User: Cystatin-B, a cysteine protease inhibitor, offers a site where greasy side chains lie among polar groups and exposed backbone. How does a binder cover the first without stranding the second away from water?

The target, from Pseudocrenilabrinae: MADVICGGWSETKTADEQIQKICDNVKNQVEKETHENYVEFHAVEYRSQVVAGANYLIKVHVGGTSYLHLMVWQRLPCDGGQDALTGVQQHHHKDDPLVPF

The starting 81-residue minibinder: SEELIRRAEEALREYEARGGDPELARLFRLVIRALRRGDKAGYLRYFREAKDVYMRKAQVYPFPAIAQDIYVLLMQAIAAQ

Advisor: Comparing mutants helps answer that. All structures and outcomes here are computed predictions about the interface, not measurements.

User: Binder F47, in helix 3, rests against the target's L76 and P77. Would you expect F47W to destabilise the complex?

Advisor: Yes, it is likely much less stable, so the start remains the working design. No reliable bound arrangement emerges. The larger ring may not fit against this loop.

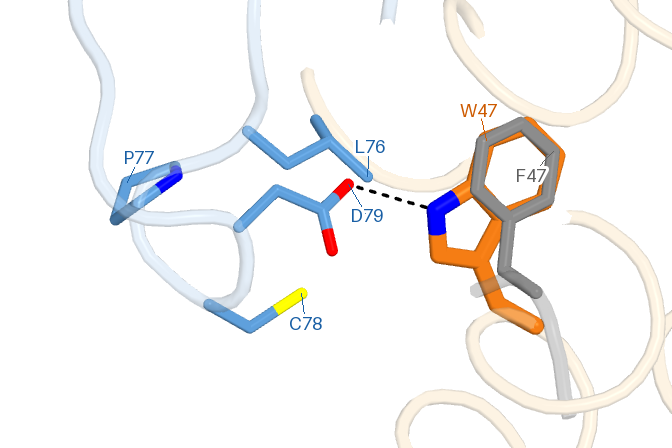
F47W beside target L76, P77 and C78, with the old side chain gray, the new one orange and target residues blue. These views use one predicted model apiece and draw its polar contacts as dashes; a bond that most other predictions lack is treated as absent in the text.

User: Binder V72, in helix 4, touches target Y56. Does the binder attach better after V72I?

Advisor: Yes, it is predicted to, and this becomes the working design. I72 reaches target S48, its extra carbon plausibly filling space over the strands.

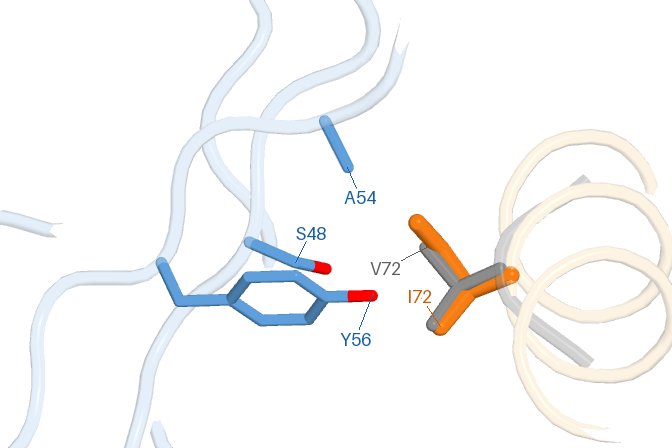
V72I with target S48, A54 and Y56.

User: Binder V60 has no lasting target contact, while Q68 touches target I5 and V50 and hydrogen-bonds to the G8 backbone. Is V60T/Q68M a stronger or weaker binder?

Advisor: Much stronger, as modelled, and both mutations carry forward. T60 stays off the target, while M68 meets target S10. A flexible nonpolar chain may suit this partly greasy patch, though neither mutation is tested alone.

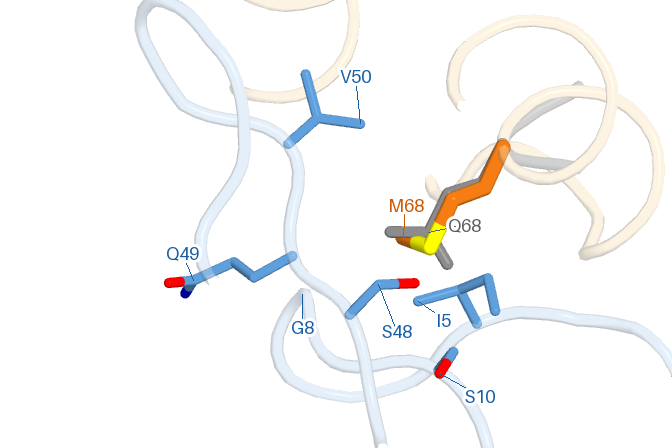
Q68M with target I5, G8, S10 and V50.

User: Binder F47 still lies against target L76 and P77. Will the target be bound less tightly after F47N?

Advisor: Yes, far less tightly in the prediction, which cannot place the binder with confidence. A small amide probably cannot replace the ring's nonpolar surface.

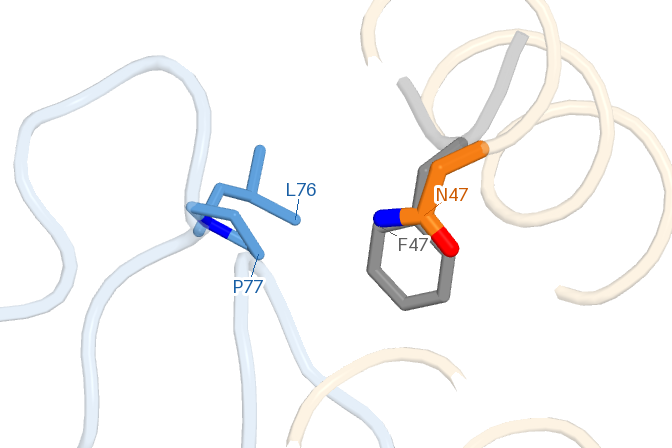
F47N with target L76 and P77.

User: In helix 4, Q76 touches target Q18 and hydrogen-bonds to Y56 and Q74, while binder I78 meets target P77. Would you keep Q76N/I78Y or drop it?

Advisor: Drop it; predicted binding suffers greatly. N76 keeps the hydrogen bonds but loses Q18, and Y78 leaves P77, which binder Y43 now touches. Binder I72 also loses target S48. The shorter amide, the bulky ring or both may upset the fit.

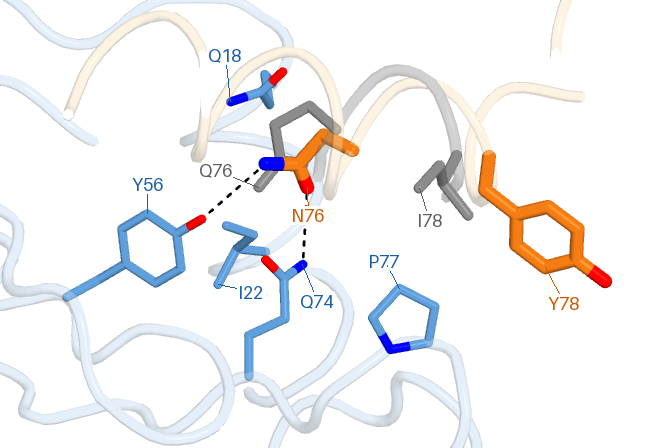
Q76N/I78Y with target Q18, Y56, Q74 and P77.

User: In the working design, I72 touches target S48 and Y56, and Q76 has those same hydrogen bonds. Would I72M/Q76L make the binder better?

Advisor: Probably not; it looks far worse. M72 spreads onto target Q49, V50 and A54 too, but L76 retains only the contact with target Q18, and binder K51 loses target A52. Stranding the polar groups of Y56 and Q74 may outweigh the added packing, although either mutation could be responsible.

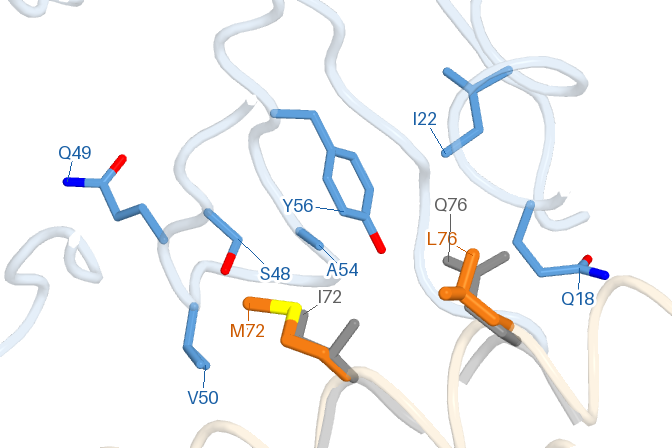
I72M/Q76L with target Q18, S48, V50 and Y56.

User: Binder I78 sits against target P77. Would you expect I78L to destabilise the complex?

Advisor: No, stability likely stays about the same, and I78 is retained. Leucine still covers P77, though binder M75 loses target A54. Either aliphatic shape seems adequate.

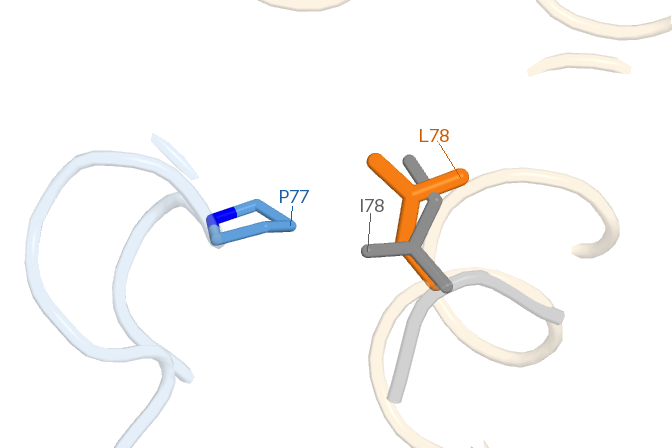
I78L with target P77.

User: Back at binder F47, against target L76 and P77, does F47Q attach better?

Advisor: No, it is expected to attach far less well, with no dependable placement. Since both amides and tryptophan fare badly, this spot seems to need phenylalanine's size as well as its greasiness.

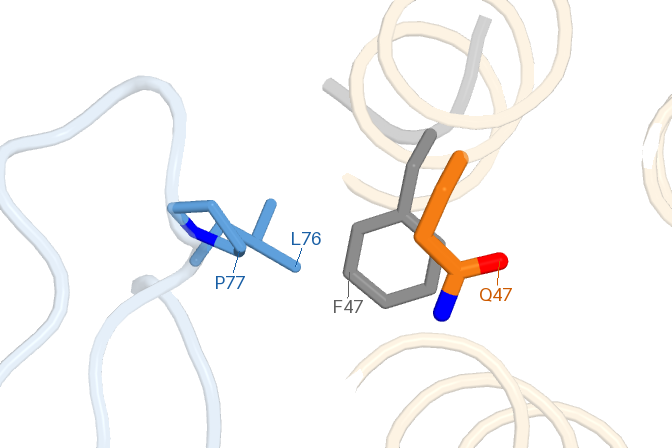
F47Q with target L76 and P77.

User: P64, in the binder loop before helix 4, has no consistent target partner. Would you call P64L stronger or weaker?

Advisor: Weaker, by prediction, even though L64 reaches target I5. Proline's rigidity may matter more to this loop than an added contact.

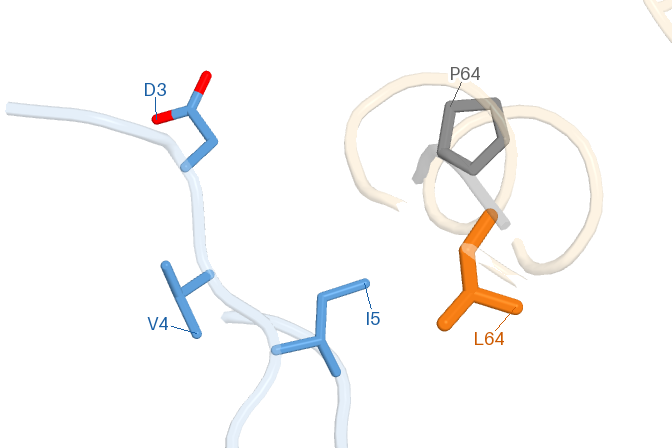
P64L with target D3, V4 and I5.

User: Neighbouring A65, in helix 4, also lacks a regular partner. Will the target be bound less tightly after A65Y?

Advisor: Yes, the modelled grip loosens, so alanine stays. Y65 finds no lasting partner either, and the contacts do not explain the loss.

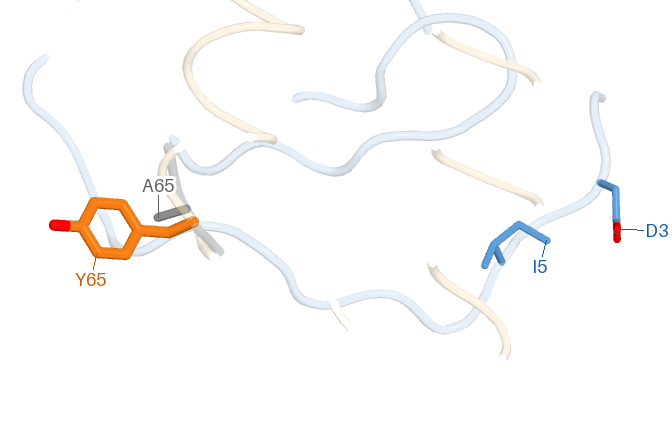
A65Y with target D3 and I5.

User: K51, in helix 3, leans on target A52 and L76. Would you keep K51S or drop it?

Advisor: Keep it; predicted binding improves, making this the working design. S51 only grazes target V51, A52, G53 and L76, and binder M75 loses target P77. The benefit may come from removing a long, charged chain from a mostly nonpolar spot.

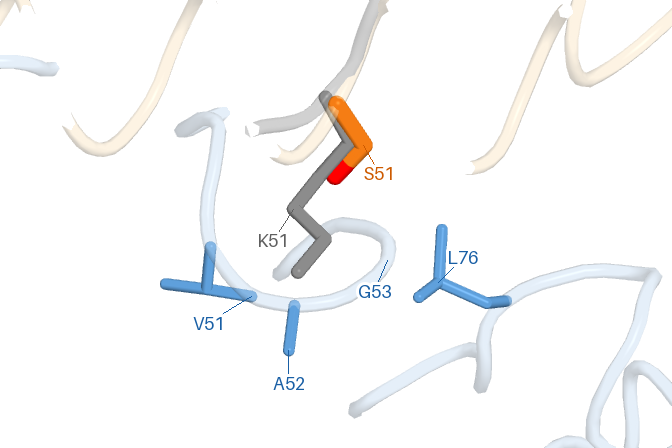
K51S with target V51, A52, G53 and L76.

User: L44, in helix 3, touches target P77 and C78, and M75, in helix 4, covers target G53, A54 and Q74. Would L44K/M75L make the binder better?

Advisor: Probably, yes, and both join the working design. K44 keeps the same partners, L75 adds P77 to methionine's, and binder S51 now hydrogen-bonds to the backbone of target V51. Leucine may seat the helix more snugly, but the two mutations' contributions cannot be separated.

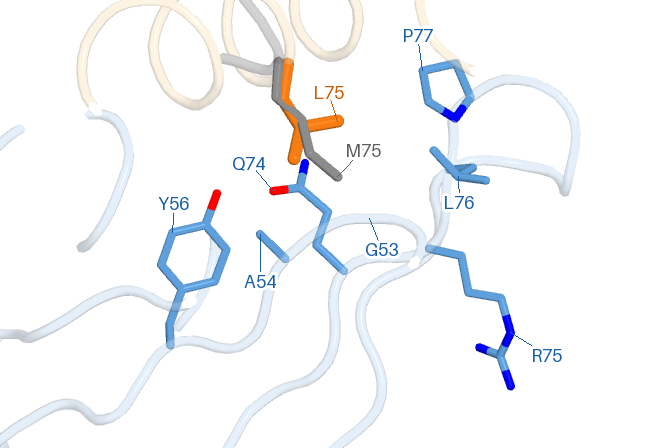
M75L with target G53, A54, Q74 and P77.

User: Binder M68 now spans target I5, S10, S48 and V50. Would you expect M68L to destabilise the complex?

Advisor: No, stability is likely about unchanged, and M68 stays. L68 touches just I5 and S10, suggesting that methionine's longer reach is dispensable.

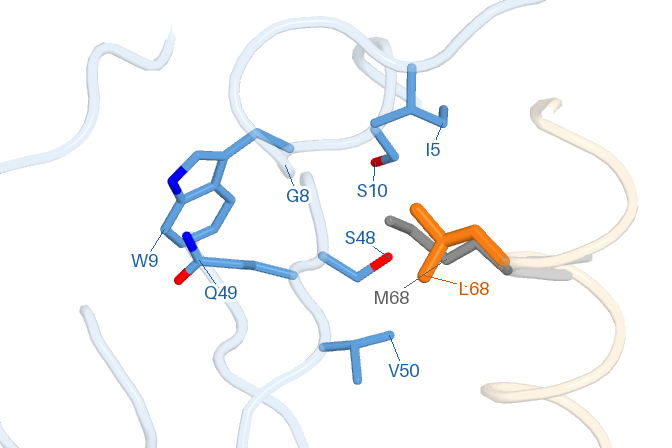
M68L with target I5, S10, S48 and V50.

User: F63, in the binder loop, only brushes target I5. Does F63I attach better?

Advisor: No, about as before in the prediction, so F63 remains. I63 makes a backbone-to-backbone hydrogen bond with I5, which perhaps only replaces one with water.

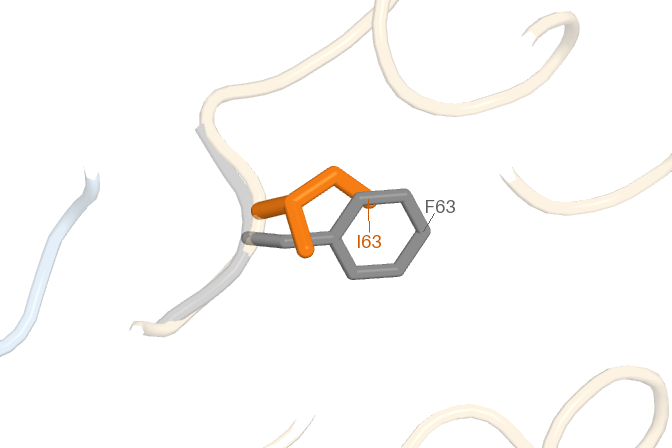
F63I, with no target residue near enough to draw.

User: R18, in the binder's helix 1, makes no sustained target contact. Is R18M stronger or weaker?

Advisor: Neither; computed binding is comparable, and the mutant is set aside. M18 does not engage the target either, which probably explains the indifference.

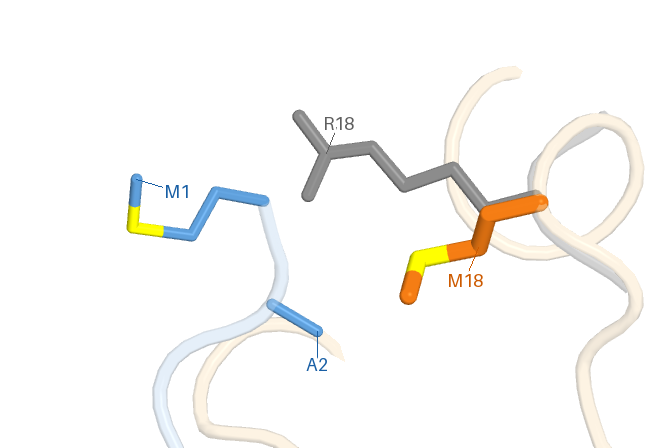
R18M with target M1 and A2.

User: R48, in helix 3, touches target C78, and binder P64 now skims target D3 and I5. Will the target be bound less tightly after R48I/P64K?

Advisor: Yes, far less tightly, as predicted. I48 keeps C78, K64 makes a backbone hydrogen bond with D3, and binder M68 gains target Q49. However, binder K44 loses C78, M55 loses target A52, and S51 loses its bond to target V51. Helix 3 may shift; losing proline could contribute, as with P64L, but so could R48I.

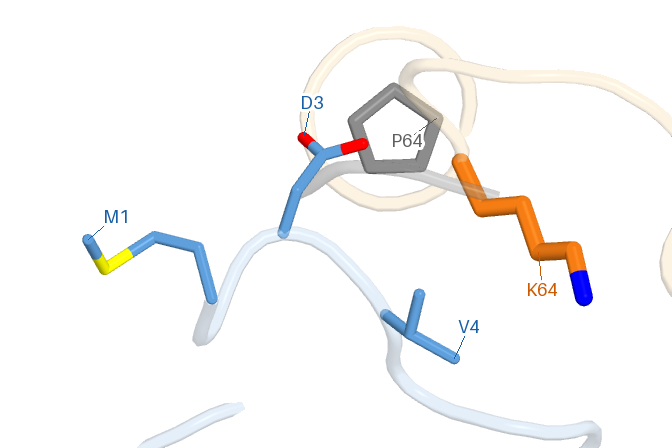
P64K with target M1, D3 and V4.

User: Which design comes out best overall?

Advisor: The one carrying L44K/K51S/V60T/Q68M/V72I/M75L. It is predicted to bind far better than the start, with a confidently modelled interface.

Its sequence: SEELIRRAEEALREYEARGGDPELARLFRLVIRALRRGDKAGYKRYFREASDVYMRKAQTYPFPAIAMDIYILLLQAIAAQ

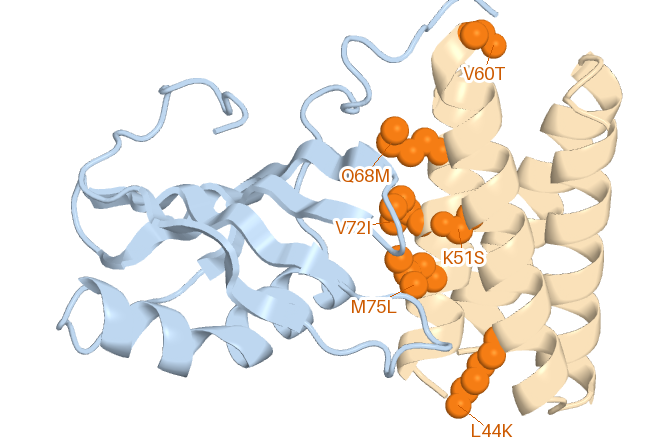
The final complex, with the target pale blue, the binder pale orange and side chains that differ from the start as orange spheres.

User: What does this target want from a binder?

Advisor: The predictions favor closely fitted nonpolar side chains on helices 3 and 4. Against the target's L76 and P77 loop, that means phenylalanine at binder position 47 and isoleucine or leucine at 78. Over the strands, they favor isoleucine at 72 and methionine or leucine at 68, with leucine at 75 supported only as part of a pair. Binder Y54 and M55 cover target V50 to A52.

Polar groups belong where they have partners: a small serine at 51 by the target's V51 backbone, and Q76 bonding to target Y56 and Q74. Binder Y71 bonds to the backbone of target V51 and G53, and D69 forms a salt bridge with target K13, though neither is varied.

The predictions disfavor tryptophan or amides at 47, replacing P64, tyrosine at 65, and the pairs Q76N/I78Y and I72M/Q76L. They favor fit and satisfied polar groups over simply touching more of the target.